Researcher: The binder covers a surface of helices, strands and loops, rich in lysine and arginine, on a CYTH domain-containing protein from the Parcubacteria group.

The target sequence is MIEVEKRFQPTEEQLNSLLKDAEFLGSKVNHDVYYDYEDYRLMKERVRLRSRNNNFELKLGHSRGVNTEIEDKKEIENYFKTDNLEKFIEQNFVILVEYKTKRIKYKKNGFAIDIDETDFGYNLCEIELMVEREDEVKEAKEKIVNLAKEYNWDVKKVMSKGLEYLRLFKPEIYKELI

The starting design, a 78-residue helical minibinder, is SLYEKRKEAYDFFAENFPDELEKIENIPGVAVILRVGYLMYKKMGEGNEDFDIEAALDELADMDEDELEDKLDELEAQ

Folding the sequences together gives this model.
């Protein structure tokens, strides 16, 4: 399964209008920590190692916003050629990005809708679809954009939480990554 | 590498068009915008005083991610 997602920043009125008939799925607080070498080489190659509430995820970024996501700890250990991920992190990585997010989750007509409020003042909404094949990605992106346009949302590009964190708190690193 | 290509474009704009870079550096996807702008300048703008790099960057900033990546692929294939 491939996750196809886009980020938005609707007004409160626009958001409430879209969510009026959506199914509320709950809310939670995520504590995200992104690890990297001191020279940011993972981010430079579109690789992100995240701990979310003590569960690891490795994201491998591709062009056009497509990501390969690996949550199996053994697979992540194989990627870094270690049999102990926590020890490898302690010996080789620093914390690059760290924040908490209150995430409110909805479902509407097969779309997953996440409303994120970070502890550093950056808020956004993510809309996503899951598809089975890469050739379905373009159509899925169009469906997401069309949903947003139906409710008059601005479809301009929106910064990811991690990159916005870097822009605000580690601008020298941000500039090196752009 | 991907990073080296991005750094080449960034360094070019930082050296030659710093005011224009400052206007767009906080726009999502700026790395791709700068790489596309750099390639457009090298192919169409070098030695051409009529080439408006600021207008080119403004146009690229309004493109969506897929349009930018398609344009990048076209320019890199030449």

Modeller: All structures and effects here come from prediction, and real binding may differ. Each candidate is compared with the template, the best design so far.

Researcher: What does I27T/E69D do? The binder's loop residue Ile27 grazes target Met159 and Tyr174, and its Glu69, in helix 5, rests against target Arg64.

Modeller: It is predicted to stabilize the complex and becomes the template. Both positions keep their contacts, while binder Asp66 gains a salt bridge to target Lys6. That pairing may help, but neither replacement can be credited alone.

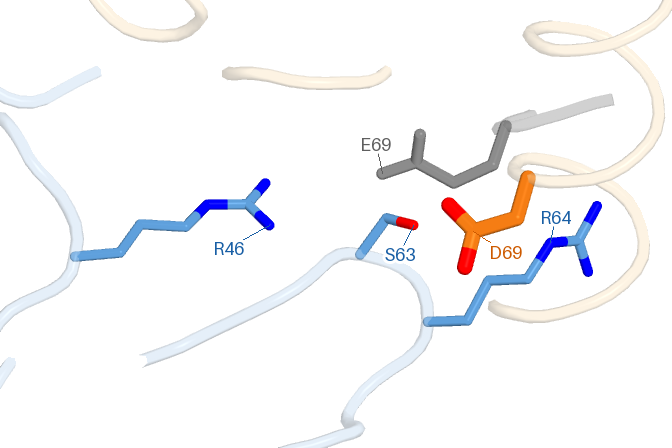
E69D near target Arg46, Ser63 and Arg64, with the old side chain gray, the new one orange and target residues blue. In every panel, a dashed line is a polar contact in that particular model; the text counts only contacts that most of the models share.

Researcher: And Y3F/D66L/D70P? Binder Tyr3, in helix 1, lies against target Lys44 and Glu176. In helix 5, Asp66 pairs with target Lys6 and Lys141, and Asp70 with target Arg64.

Modeller: This candidate is inferior by the score. Phe3 keeps only Lys44, Leu66 meets target Val145, and Pro70 has no stable partner. Binder Ala61 and Met63 also lose their backbone hydrogen bonds to target Lys157. Removing two acids and putting proline in a helix could both contribute.

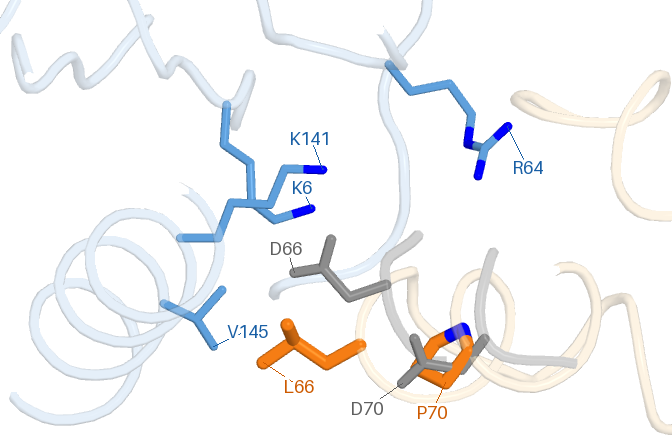
D66L and D70P with target Lys6, Arg64, Lys141 and Val145.

Researcher: What about D64N, where the binder's loop aspartate brushes target Val155 and Lys157?

Modeller: It is predicted to be helpful and joins the template. Asn64 settles against Val155, and binder Val32 reaches target Arg64, although the salt bridges from binder Asp66 to target Lys141 and binder Asp73 to target Arg64 disappear. A neutral amide probably sits more comfortably beside valine than a charge does.

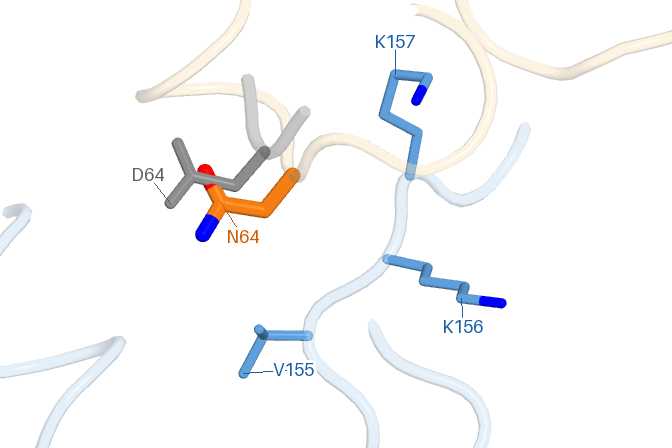
D64N with target Val155, Lys156 and Lys157.

Researcher: How does L2I/R6P/D66N fare? In binder helix 1, Leu2 touches target Arg46, and Arg6 lies near the like charges of target Arg46 and Arg64. Binder Asp66 pairs with target Lys6.

Modeller: It is predicted to destabilize the complex severely. Ile2 and Pro6 make no lasting contact, and binder Tyr3 leaves target Lys44. Asn66 trades the salt bridge for hydrogen bonds to target Lys6 and the Lys141 backbone. Proline may distort helix 1, though its effect is not isolated.

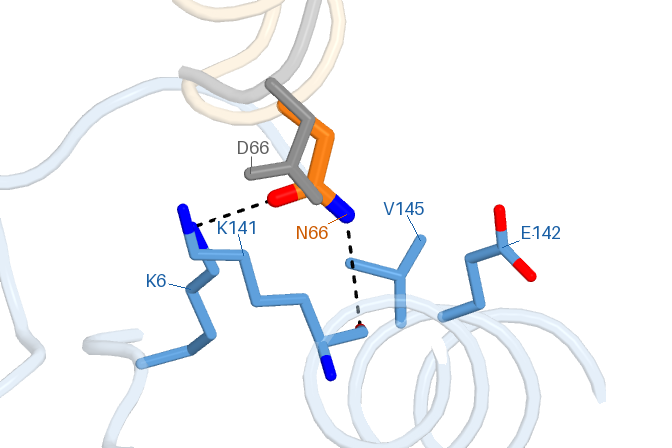
D66N with target Lys6, Lys141, Glu142 and Val145.

Researcher: In binder helix 2, Glu25 forms a backbone hydrogen bond with target Tyr174. What follows from E25I?

Modeller: It is predicted to be harmless, with no gain, so the template stays. Ile25 keeps that bond and adds contact with target Ile178. A bond made through the backbone presumably tolerates a different side chain.

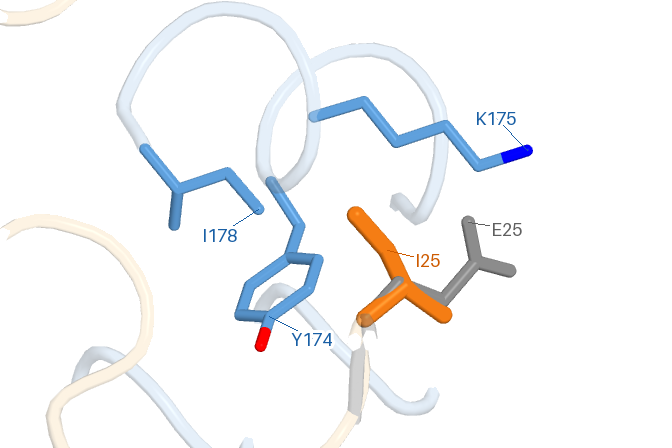
E25I with target Tyr174, Lys175 and Ile178.

Researcher: And E65P? Glu65, at the start of binder helix 5, pairs with target Lys6 and leans on target Arg64.

Modeller: The prediction is that it is harmful. Pro65 lies against target Lys156 and Lys157 instead, and binder Ala61 and Met63 lose their bonds to Lys157. The rigid ring may reshape the preceding loop.

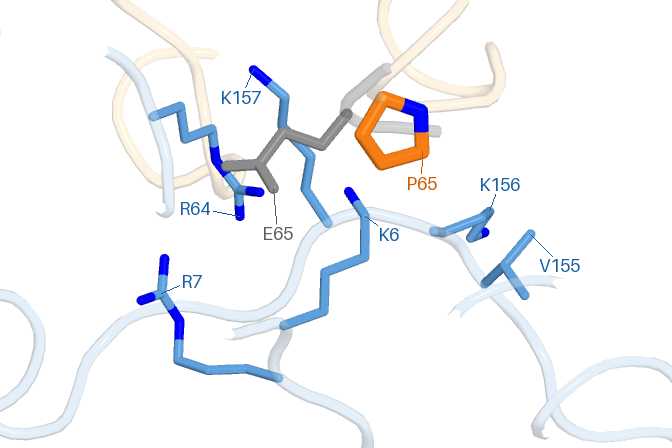
E65P with target Lys6, Arg7, Arg64, Val155, Lys156 and Lys157.

Researcher: What does L2K do to binder Leu2's contact with target Arg46?

Modeller: The score is essentially unchanged, and the template stands. Lys2 still rests on Arg46 despite the like charge, perhaps because its hydrocarbon stem substitutes for leucine.

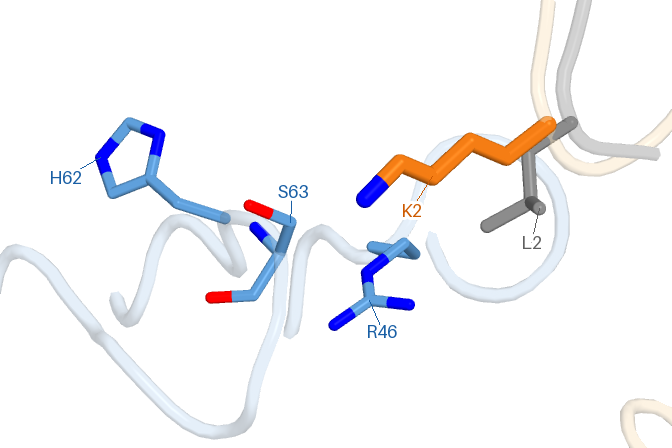
L2K with target Arg46, His62 and Ser63.

Researcher: Take Y3F/K5R/G29L. Binder Tyr3 touches target Lys44, its helix neighbor Lys5 has no regular partner, and loop residue Gly29 skims target Lys157.

Modeller: That is far inferior by the score. No reliable binding arrangement emerges, so contacts cannot explain it. One possibility is that the loop needs glycine's small size or backbone freedom.

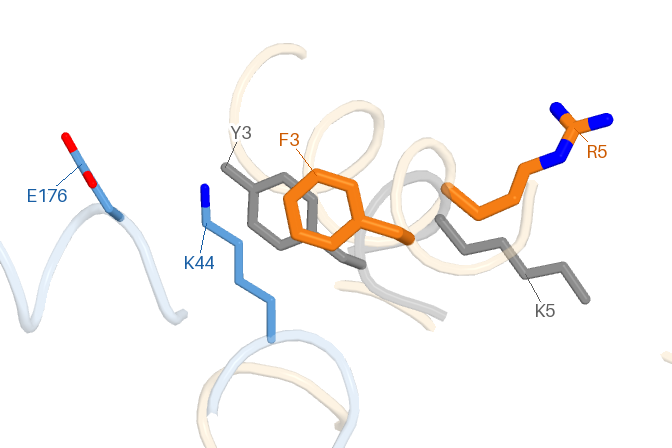
Y3F and K5R laid onto the earlier design's pose, with target Lys44 and Glu176.

Researcher: Leu60, in binder helix 4, makes a backbone hydrogen bond to target Lys157. What about L60E?

Modeller: It is predicted to be neutral and is not kept. Glu60 preserves the bond but adds no salt bridge, suggesting that the backbone does the work here.

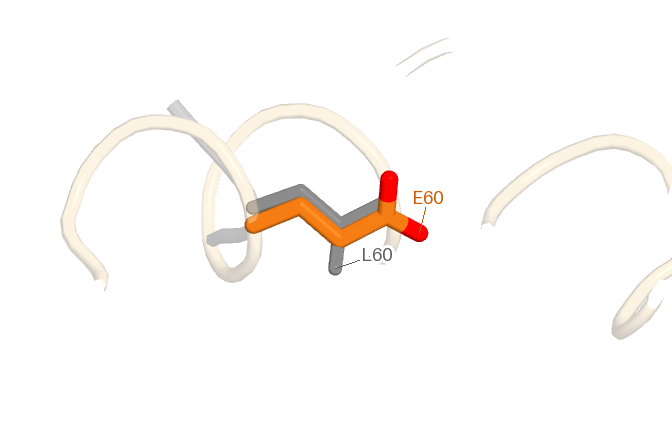
A close-up of L60E, with no target residue near enough to draw.

Researcher: And R6Q/A61K/L68K? Binder Arg6 sits near target Arg46 and Arg64. Binder Ala61, in helix 4, bonds to target Lys157 through its backbone, and Leu68, in helix 5, presses against that lysine.

Modeller: This combination is predicted to be very harmful, and the binder has no dependable placement. Two new lysines around Lys157 could repel it, but Gln6 may also be responsible.

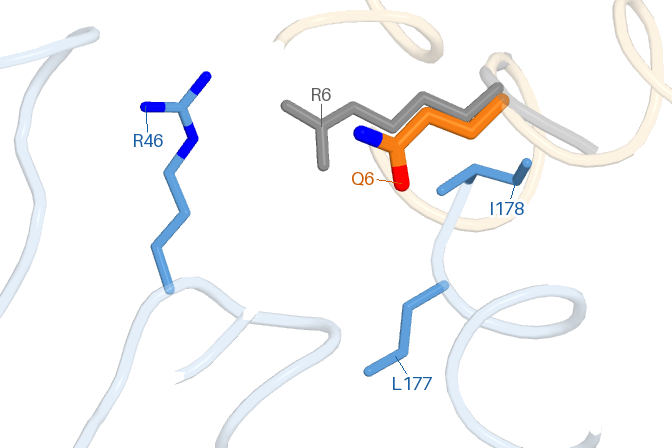
R6Q laid onto the earlier design's pose, with target Arg46, Leu177 and Ile178.

Researcher: How about E25M/L34F/N64L? Binder Glu25 bonds to target Tyr174, Leu34 in helix 3 grazes target Ile178, and binder Asn64 rests on target Val155.

Modeller: It is predicted to destabilize the complex. All three contacts persist, and Met25 adds one with target Lys175. The contacts leave the setback unexplained.

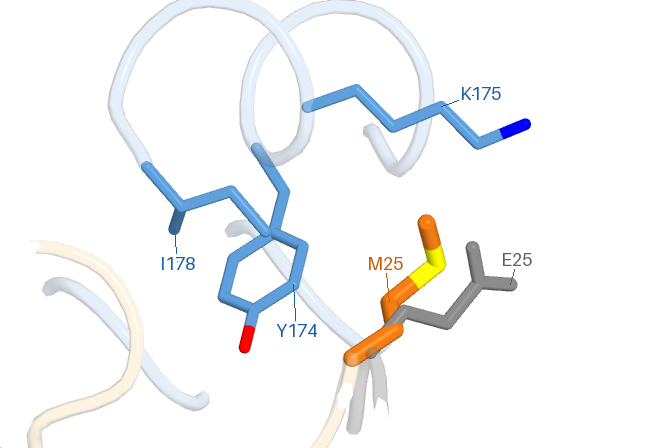
E25M with target Tyr174, Lys175 and Ile178.

Researcher: What happens with Y3K/L60Q, at the binder residues touching target Lys44 and Lys157, respectively?

Modeller: By the score it is much inferior, and no credible pose results. Since position 60 tolerates glutamate, the likelier cause is Lys3, which replaces an aromatic ring with a positive charge beside Lys44.

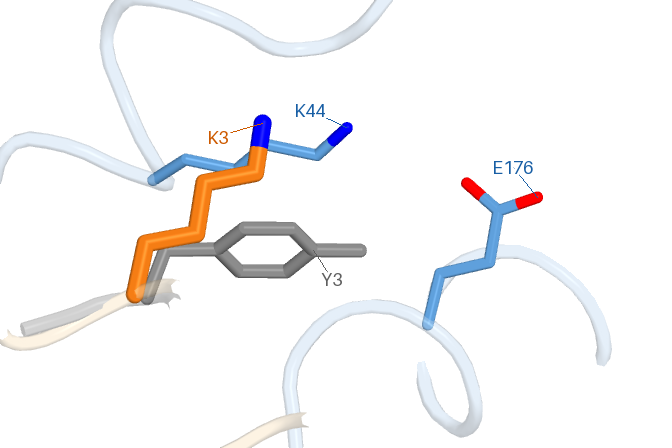
Y3K laid onto the earlier design's pose, with target Lys44 and Glu176.

Researcher: And T27I/G29P, in the binder loop? Thr27 lightly touches target Met159 and Tyr174, and Gly29 target Lys157.

Modeller: The pair is predicted to destabilize the complex greatly, leaving its arrangement uncertain. The starting design accommodates Ile27, so suspicion falls on proline restricting the loop.

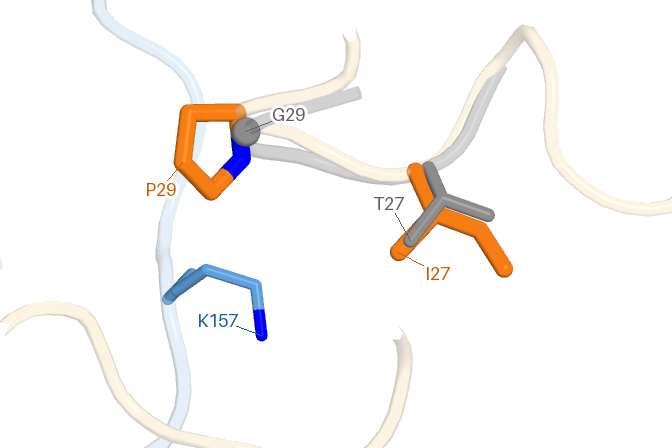
G29P and T27I laid onto the earlier design's pose, with target Lys157.

Researcher: What does D66T do, given binder Asp66's salt bridge to target Lys6?

Modeller: It is predicted to be harmful. Thr66 makes only glancing contact with target Lys6 and Val145. This single replacement suggests that the negative charge matters, consistent with the Leu66 and Asn66 candidates.

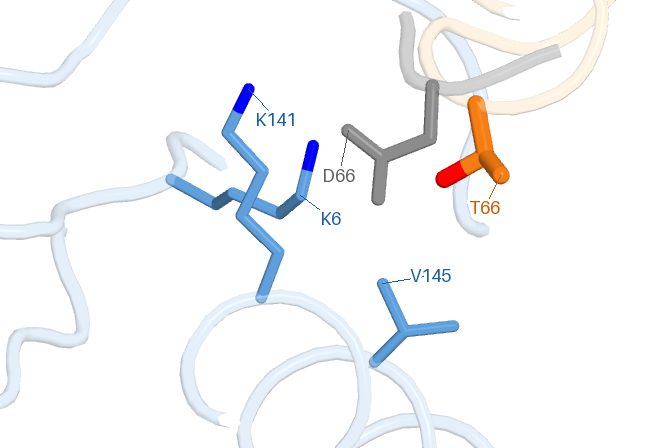
D66T with target Lys6, Lys141 and Val145.

Researcher: Consider I33K/L60M/M63R. Binder Ile33, in helix 3, lies against target Lys157, while Leu60 and loop residue Met63 make backbone bonds to it.

Modeller: This is markedly inferior by the score. Lys33 and Met60 lose contact, Arg63 only brushes target Lys156 and Lys157, and binder Ala61 loses its bond too. Added positive charge plausibly disrupts the cradle around Lys157, despite that lysine's new salt bridge to binder Glu65.

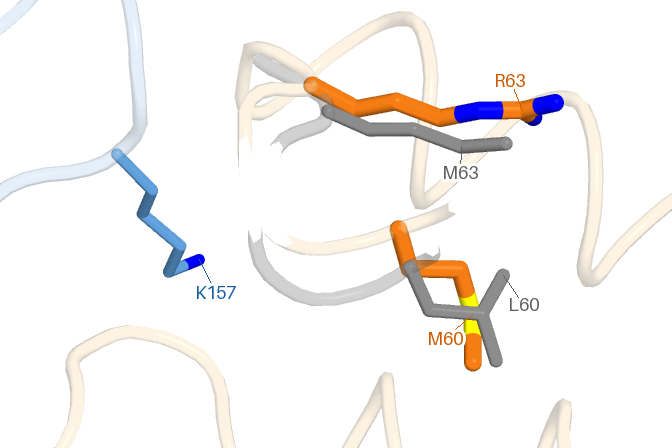
M63R and L60M with target Lys157.

Researcher: What about R6N alone, with binder Arg6 close to target Arg46 and Arg64?

Modeller: It is predicted to be highly harmful, with no trustworthy pose. Removing a like charge is evidently not enough. Asparagine is short and a poor helix former, so the position may need a long side chain, perhaps a basic one, given the glutamine candidate's result.

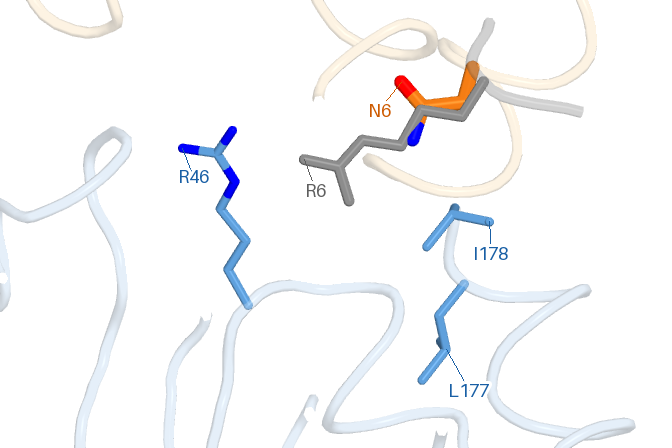
R6N laid onto the earlier design's pose, with target Arg46, Leu177 and Ile178.

Researcher: And R6K/D11N/E65Y? Binder Arg6 neighbors those same arginines, Asp11 in helix 1 has no steady partner, and Glu65 pairs with target Lys6 and touches target Arg64.

Modeller: The candidate is superior by the score and becomes the template. Binder Lys6 grazes target Leu177 and Ile178, clear of the arginines, while Asn11 remains unengaged. Tyr65 lies against target Arg64 and Lys157 and hydrogen-bonds to the target's Val158 backbone. Its ring suits those long basic side chains and may outweigh the lost salt bridge, though the three replacements share the credit.

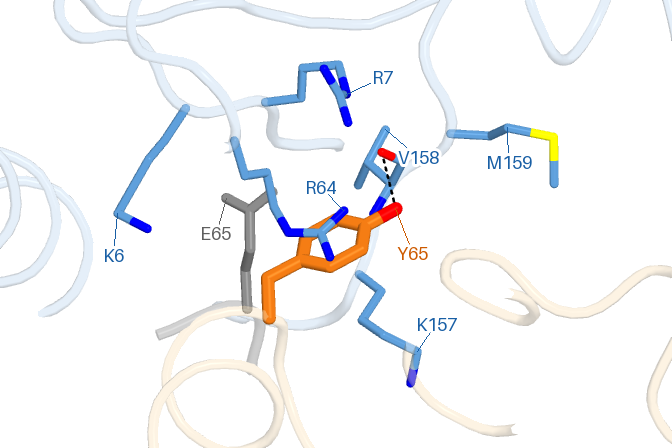
E65Y with target Lys6, Arg7, Arg64, Lys157, Val158 and Met159.

Researcher: Which design is best overall?

Modeller: The one carrying R6K/D11N/I27T/D64N/E65Y/E69D. It is far superior to the start by the score, with a confidently predicted interface.

Its sequence is SLYEKKKEAYNFFAENFPDELEKIENTPGVAVILRVGYLMYKKMGEGNEDFDIEAALDELADMNYDELDDKLDELEAQ

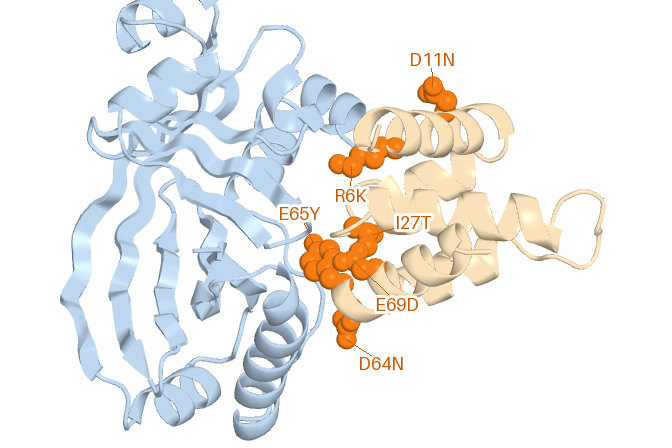
The final complex, with the target pale blue, the binder pale orange and side chains that differ from the start as orange spheres.

Researcher: What does this target want from a binder?

Modeller: The predictions favor surrounding target Lys157 with binder Pro28, Tyr65 and Leu68, plus backbone bonds from binder positions 61 and 63. They favor acids at binder 66 and 69 for target Lys6 and Arg64, and a neutral amide at binder 64. Binder Tyr10, Val30 and Ala31 give target Ile178 a hydrophobic cover, while binder Tyr3 meets target Lys44 and Glu176.

Binder positions 2, 25 and 60 tolerate some variation. The predictions favor keeping a long basic residue at 6 and, less certainly, glycine at 29. They argue against proline at 65 and, from combined replacements, against new helix prolines or extra positive charge near target Lys44 and Lys157.